# Mutating a nanobody against a phage tail assembly chaperone

The target is the phage XkdN-like tail assembly chaperone (TAC) from Megasphaera, or possibly one domain of it: MNLVDALLAADADKITAKQTEDYEVKRLSKLLGVPFILHLQEIKFRRIKELQDMATKRKKGRAPEVDYMELAASCLAEGIANEEFNDPRVLKRFKATTKEDLFTKILTSGEVTKISEKIGDLSGMDKSEEEFEEVKN

The starting binder is a nanobody (VHH): QVQLVESGGGLVQPGGSLRLSCAASGFTFSDYAMNWYRQVPGQGLEWVTSIVFLYFRFYADSVKGRFTVSRDNPKSTVSLQMNSLKPEDTGVYYCMAENEENKTLKHWGQGTQVTVSS

This is the structural model for those sequences.
Amino acid sequence: MNLVDALLAADADKITAKQTEDYEVKRLSKLLGVPFILHLQEIKFRRIKELQDMATKRKKGRAPEVDYMELAASCLAEGIANEEFNDPRVLKRFKATTKEDLFTKILTSGEVTKISEKIGDLSGMDKSEEEFEEVKN
Amino acid sequence: QVQLVESGGGLVQPGGSLRLSCAASGFTFSDYAMNWYRQVPGQGLEWVTSIVFLYFRFYADSVKGRFTVSRDNPKSTVSLQMNSLKPEDTGVYYCMAENEENKTLKHWGQGTQVTVSS
């Protein structure tokens, strides 16, 4: 069986599934009295490129102008799958206009750091590109 | 106080490899995008690569496919793996930290010399 035949026979849903991880924000669980659990998910390559491009203004021969806050917020919103954060009543309660805006208001900097590292790990973003280039030549 | 110290420079033959490192202290590393610049003889300061807090990587066209930037946030270090080096890559390489919320807040290292002999 060649590679094409194997791909055609495979379960497409399993091949294209996003890697996921549940992550508890313990501070918020304590404050709320219920488990505050984020459903973290992989950001696929095409989507990573889209988010990067949306936050970046490029000029030839110069460093890219990156809106780092836009990029970070977009990555958190994309990497956190919980649908409850799209609820208009929740957004209004915390004076947020978007899911992205909400996260910047309810999470501490340390929580953002930890959650982002988990999302990056799920997406392979925190791995050294060297791991993918260790084949010589 | 605030310090960025580059290391790993040296003399290498064309086609060779070097790994640069930049150790940071005196600021909250995860708040900063990390950058590599180089001063090439006879030319001005040239941007080489950037890596932001979330590991998005940006490369100048002249180094794409040859250079790889990485960061280790717990250790407050950024690294530059340089492969397939060319004489044109000769220069002093500087690490620069740029605050992601306030781009006017920047810190520069002292630089490390990379020489690619032809």

Numbering is sequential along each chain, with no antibody scheme. The site is mostly helical. The binder's CDR2 lies against target I48, Q52, L71, A72 and C75, while its CDR3 gathers around target Y68. Binder F58 and framework W47 meet the target loop around P64.

All structures and mutation effects here are computed, and none is measured. Each candidate is built on the best design so far, the parent, and compared with it.

## 1. F53→L and L54→N

The F53→L, L54→N variant shows essentially unchanged predicted binding. In CDR2, position 53 moves from target T113 to L71 and A72. Position 54 gives up packing on target A72, C75 and S116 for a hydrogen bond to E117, a residue that binder Y55 now also reaches. The gains and losses may cancel, and the parent stays.

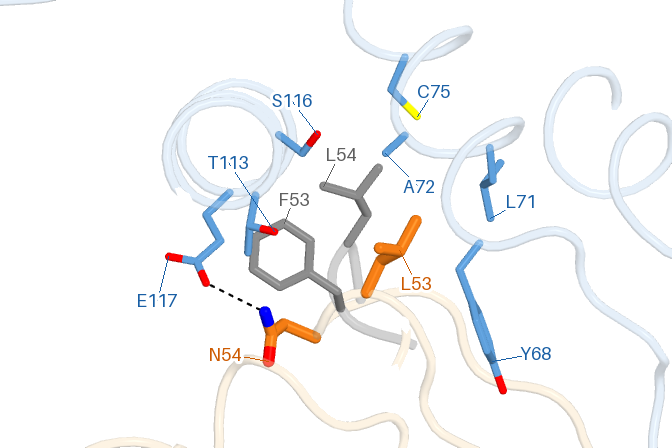
F53→L and L54→N near target L71, A72, T113 and E117, with old side chains in gray, new ones in orange and target residues in blue. These views use one predicted model apiece and draw its polar contacts as dashes; the text counts only contacts that most of the models share.

## 2. E100→Y

E100→Y appears beneficial to predicted binding. Both side chains at this CDR3 position rest on target Y68, but an aromatic ring is plausibly a better partner for a tyrosine than a carboxylate is. CDR2 adjusts too: binder F53 gains target Y68 and A72, L54 trades A72 and S116 for E117, and F56 loses I48. This candidate becomes the parent.

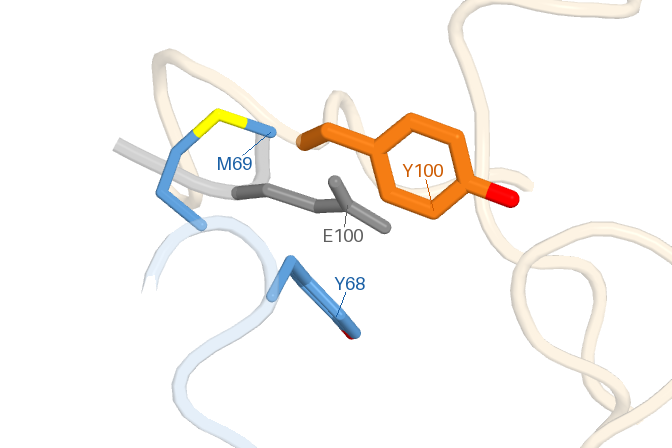
E100→Y beside target Y68 and M69.

## 3. F53→L and F58→R

It seems that F53→L with F58→R, when placed in the parent, is highly unfavorable to predicted binding. Binder F53 had been lying on target Y68, A72 and T113, and binder F58 on target Q52, T56, P64 and V66. The candidate has no reliable modelled placement, so there are no new contacts to read. Removing both CDR2 rings may be too much, but the blame cannot be divided.

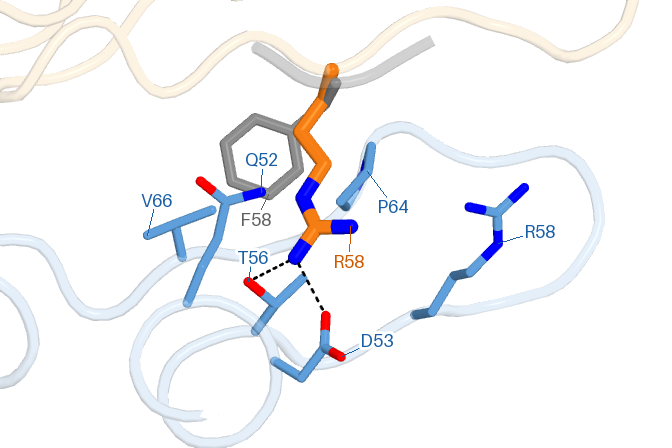
F58→R with target Q52, D53, T56, R58, P64 and V66.

## 4. L54→S and Y55→L

The L54→S, Y55→L variant shows better predicted binding. Where leucine only leaned on target E117, serine hydrogen-bonds to E117 and D121. Position 55 gives up target D121 and D126, keeps G120 and M125, and reaches I43 and I48. The binder shifts, bringing its F53 onto target S116 and E117 and its F56 back onto I48.

A hydroxyl now faces acids and a leucine faces hydrocarbon, a sensible match, though neither mutation can be credited alone. Both are carried forward.

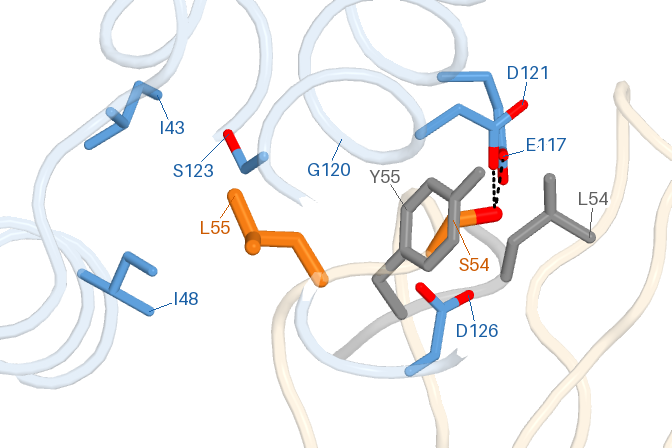
L54→S and Y55→L among target I43, I48, E117, G120 and D121.

## 5. F56→M

F56→M appears detrimental to modelled binding. Methionine keeps the ring's contacts with target I48, L51, Q52 and L71 but misses C75, and neighboring binder R57 loses target M125 and its salt bridge to D126. A flexible chain probably fills this largely nonpolar patch less well than a broad ring.

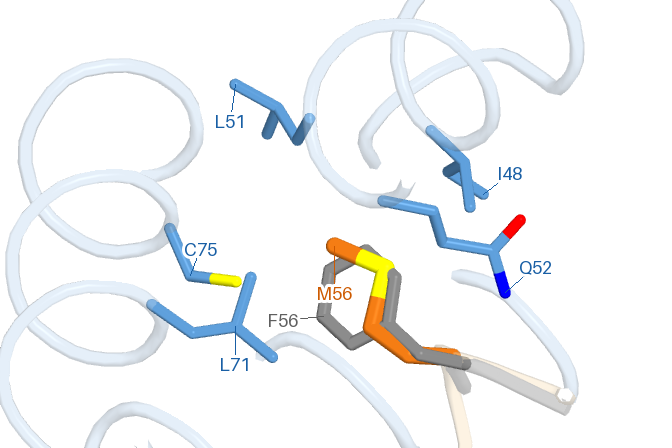
F56→M against target I48, L51, Q52, L71 and C75.

## 6. F56→V and Y100→F

Placing F56→V and Y100→F in the parent seems strongly unfavorable to predicted binding. Valine reaches only target Q52 and L71, leaving I48, L51 and C75. In this parent, binder Y100 hydrogen-bonds to target E117, which phenylalanine cannot do, although it stays on Y68 and T113. Binder R57 also loses its backbone hydrogen bond to target Q52, and framework R71 its salt bridge to E117. Either mutation could contribute.

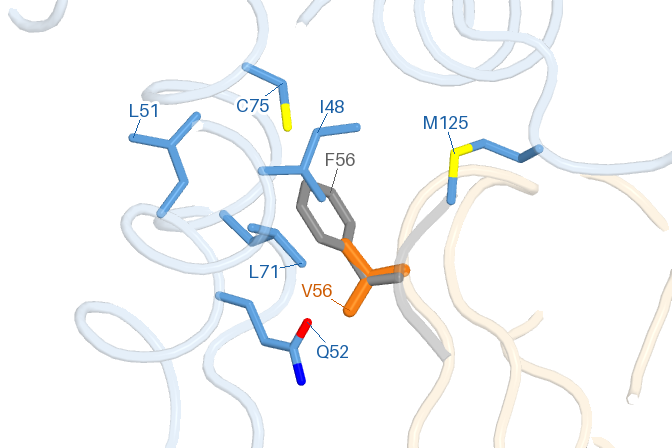
F56→V with target I48, L51, Q52, L71 and C75.

## 7. A33→E

The A33→E variant shows much poorer predicted binding. This CDR1 alanine sits against target Y68. Glutamate keeps that contact and adds a hydrogen bond, but binder E98 loses its packing on Y68, and F53 and Y100 lose theirs on target E117. A longer, charged side chain likely disturbs a crowded spot, costing more than the new bond returns.

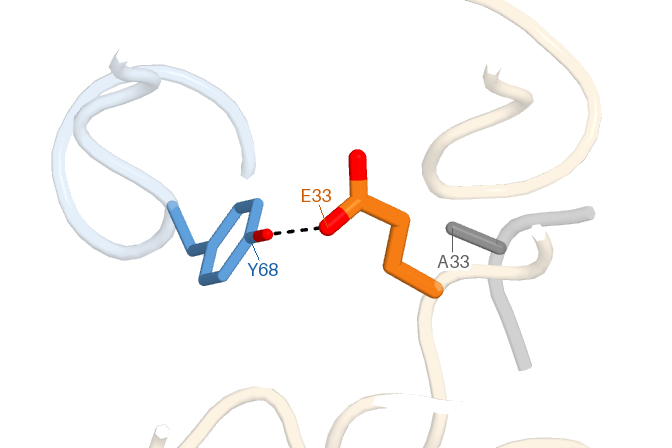
A33→E next to target Y68.

## 8. L55→W

L55→W appears to harm predicted binding. Tryptophan retains target I48, G120 and M125 and swaps I43 for C75. Around it, binder F53 loses target S116, F56 loses L51 and R57 loses M125. The indole may be too bulky to fit without displacing the rest of CDR2.

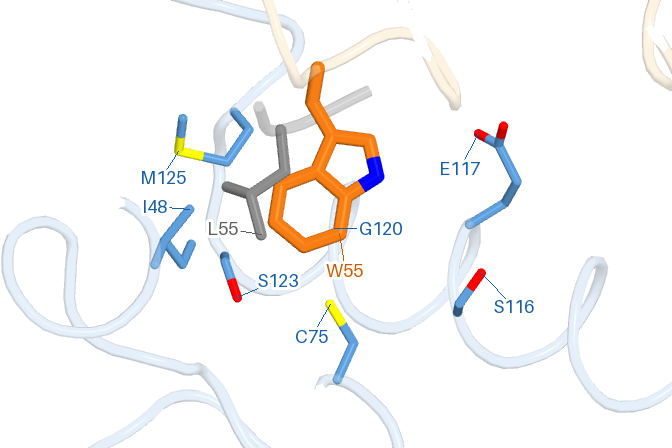
L55→W near target I48, C75, G120 and M125.

## 9. S54→R and K103→H

It seems that adding S54→R and K103→H to the parent is very unfavorable to predicted binding. Arginine forms a salt bridge with target D121 but gives up serine's hydrogen bond to E117. In CDR3, histidine stays on target Y68 without lysine's hydrogen bond to the V66 backbone. Binder F53 also comes off target L71, T113 and E117. Whichever mutation is responsible, the new charge pair does not make up for it.

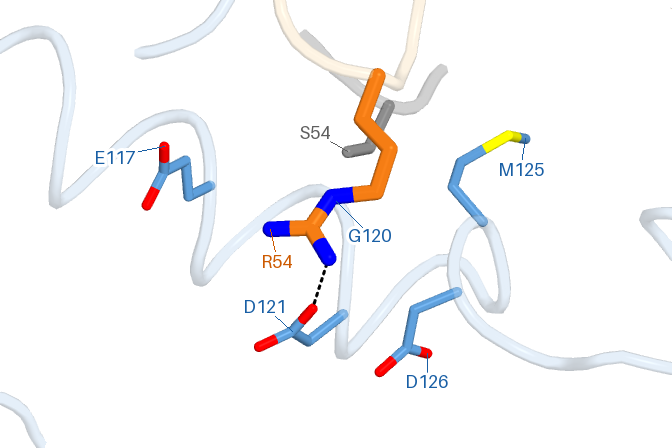
S54→R facing target E117, G120, D121 and D126.

## 10. A33→L and R57→H

The A33→L, R57→H variant shows far poorer predicted binding. In CDR2, histidine keeps the backbone hydrogen bond to target Q52 and the contact with M125, while the salt bridge to D126 becomes a hydrogen bond. Leucine still touches target Y68, but binder F53 loses its packing there and E98 its hydrogen bond. This resembles the disturbance with A33→E and suggests crowding, though R57→H may share the cost.

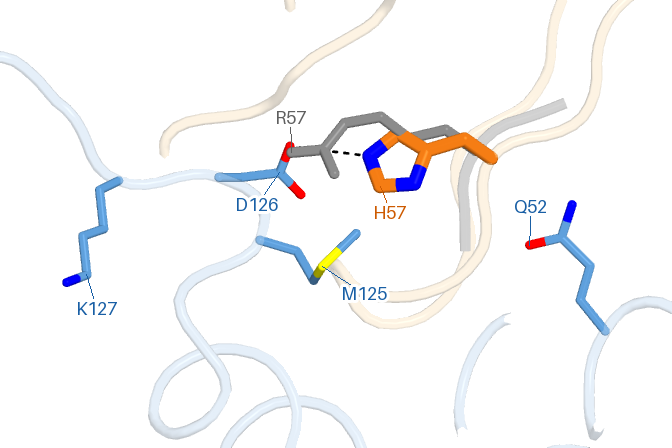
R57→H with target Q52, M125, D126 and K127.

## 11. S54→H and F58→E

S54→H with F58→E appears detrimental to predicted binding. Histidine hydrogen-bonds to target D121 and D126 but no longer to E117. Glutamate drops the ring's contacts with target T56 and V66, while gaining a hydrogen bond to Q52 and a salt bridge to target R58. Binder F53 loses target L71, as it did when arginine occupied position 54, which hints that bulk there unsettles CDR2. The two effects are not separated.

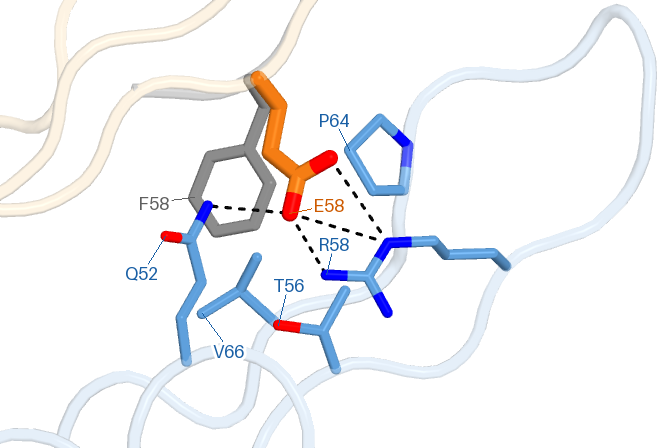
F58→E with target Q52, T56, R58, P64 and V66.

## 12. F58→R

It seems that F58→R, placed alone in the parent, is inconsequential for predicted binding. Arginine keeps target Q52 and P64, loses T56 and V66, and forms a salt bridge with D53, though it also sits near the like charge of target R58. The ring is evidently dispensable here. Candidate 3 may therefore reflect F53→L, the combination, or its different parent. The current parent is retained.

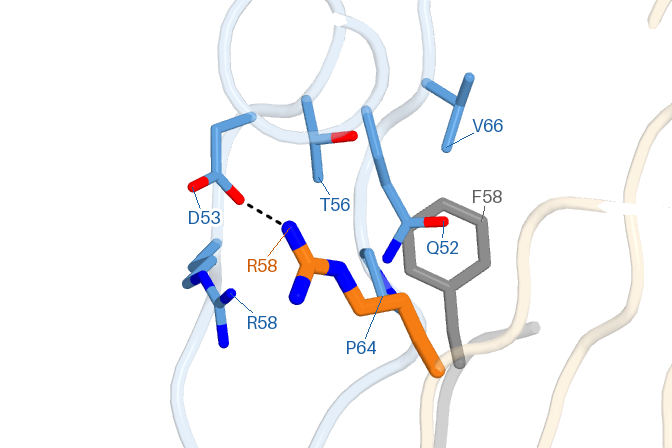
F58→R near target Q52, D53, R58 and P64.

## 13. E101→F

The E101→F variant shows poorer computed binding. This CDR3 glutamate hydrogen-bonds to target S109. Phenylalanine spreads over target M69, S109 and T113 but cannot make that bond, and binder Y100 loses its packing on target E117. The polar contact may be worth more than the added surface.

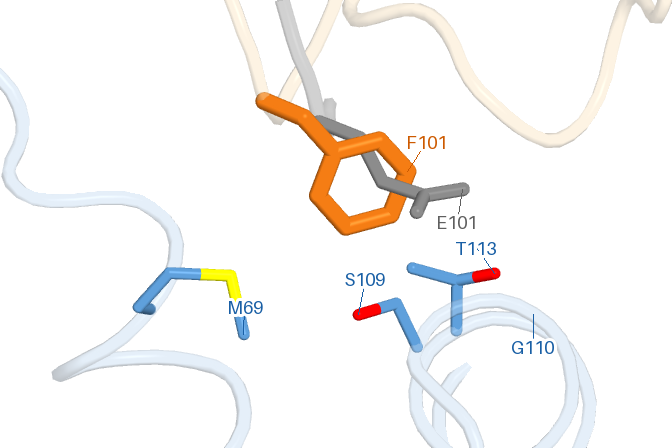
E101→F beside target M69, S109, G110 and T113.

## 14. S30→N and E98→P

S30→N with E98→P appears to weaken predicted binding. Position 30, in CDR1, only grazes target E117 with either side chain. In CDR3, E98 both rests on and hydrogen-bonds to target Y68, whereas proline makes only marginal contact and also restricts the backbone. That makes E98→P the likelier cause, though it is not tested alone.

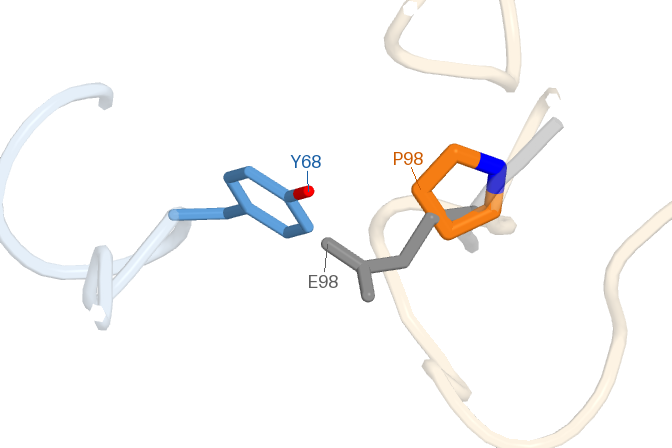
E98→P next to target Y68.

## 15. L55→E

In the parent, L55→E seems unfavorable to predicted binding. Glutamate keeps target I48, G120 and M125 but loses I43, and it brings a charge into nonpolar surroundings. Binder F53 slips off target S116 and E117, and S54 loses its hydrogen bond to E117. Together with L55→W, this suggests that the position needs both hydrophobicity and moderate size.

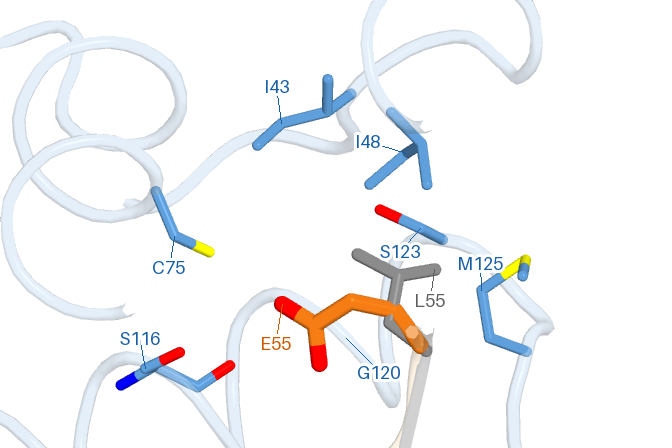
L55→E among target I43, I48, G120 and M125.

## 16. S30→N and F53→K

The S30→N, F53→K variant shows much poorer predicted binding. Binder F53 spans target Y68, L71, A72, T113, S116 and E117, while lysine only brushes A72, T113 and S116. Asparagine gains a hydrogen bond to target E117, but binder S54 and R71 lose their polar links to it. Losing the central ring is the probable cause, although the mutations come as a pair.

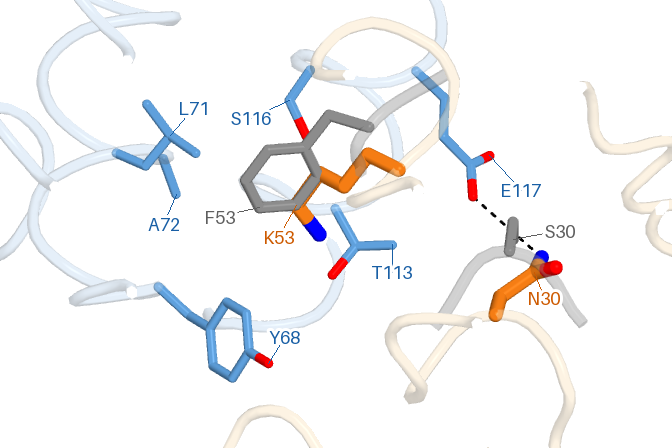
F53→K and S30→N with target Y68, L71, A72, T113, S116 and E117.

## 17. F58→E and N102→D

F58→E with N102→D appears beneficial to predicted binding. Glutamate again trades target T56 and V66 for a hydrogen bond to Q52 and a salt bridge to target R58. This time binder S54 is present and gains packing on target D121. Position 102, in CDR3, makes no consistent target contact before or after, so contacts do not explain any part it plays.

The charge pair is a plausible source of the gain, and S54→H now looks the likelier problem in candidate 11, but F58→E is never tested alone. Both mutations are kept.

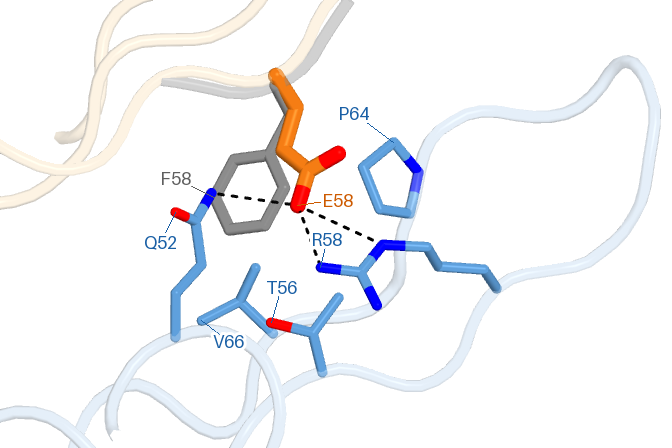
F58→E alongside target Q52, R58 and P64.

## The resulting design

Candidate 17 is the best overall, with a confidently modelled interface and far better predicted binding than the start. It carries L54→S, Y55→L, F58→E, E100→Y and N102→D.

Its sequence is: QVQLVESGGGLVQPGGSLRLSCAASGFTFSDYAMNWYRQVPGQGLEWVTSIVFSLFREYADSVKGRFTVSRDNPKSTVSLQMNSLKPEDTGVYYCMAENYEDKTLKHWGQGTQVTVSS

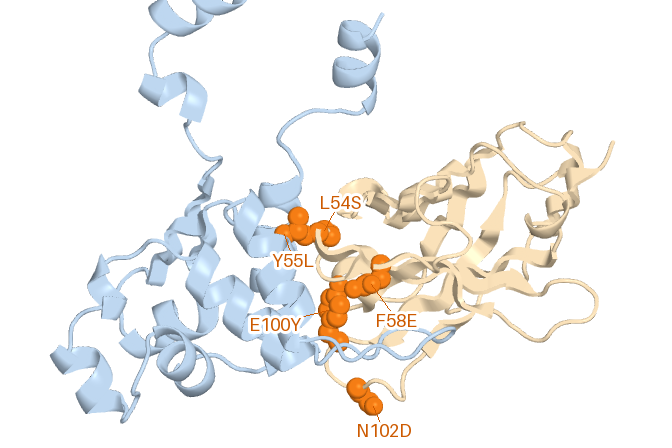
The whole final complex, with the target in pale blue, the binder in pale orange and side chains that differ from the start as orange spheres.

## What the predictions favor for this target

The predictions favor a hydrophobic core in CDR2: phenylalanine at binder position 53 between target Y68, A72 and T113, leucine at 55 against I48 and G120, and phenylalanine at 56 over I48, L71 and C75. Around target Y68, they favor a small residue at binder 33 and a tyrosine at 100, with E98 and K103 retained for their hydrogen bonds.

At the edges, the favored side chains are polar. Binder S54, Y100 and framework R71 converge on target E117, and binder E101 hydrogen-bonds to target S109. Binder position 58 tolerates arginine, while the best design has a glutamate paired with target R58. The evidence at 54, 58, 98 and 103 rests largely on paired mutations.

The predictions disfavor bulk at binder 33 and probably 54, charge or a very large ring at 55, and loss of the ring at 56, the polar group at 101 or, probably, the ring at 53. Be wary of a new hydrogen bond or salt bridge that comes at the expense of the neighbors' packing.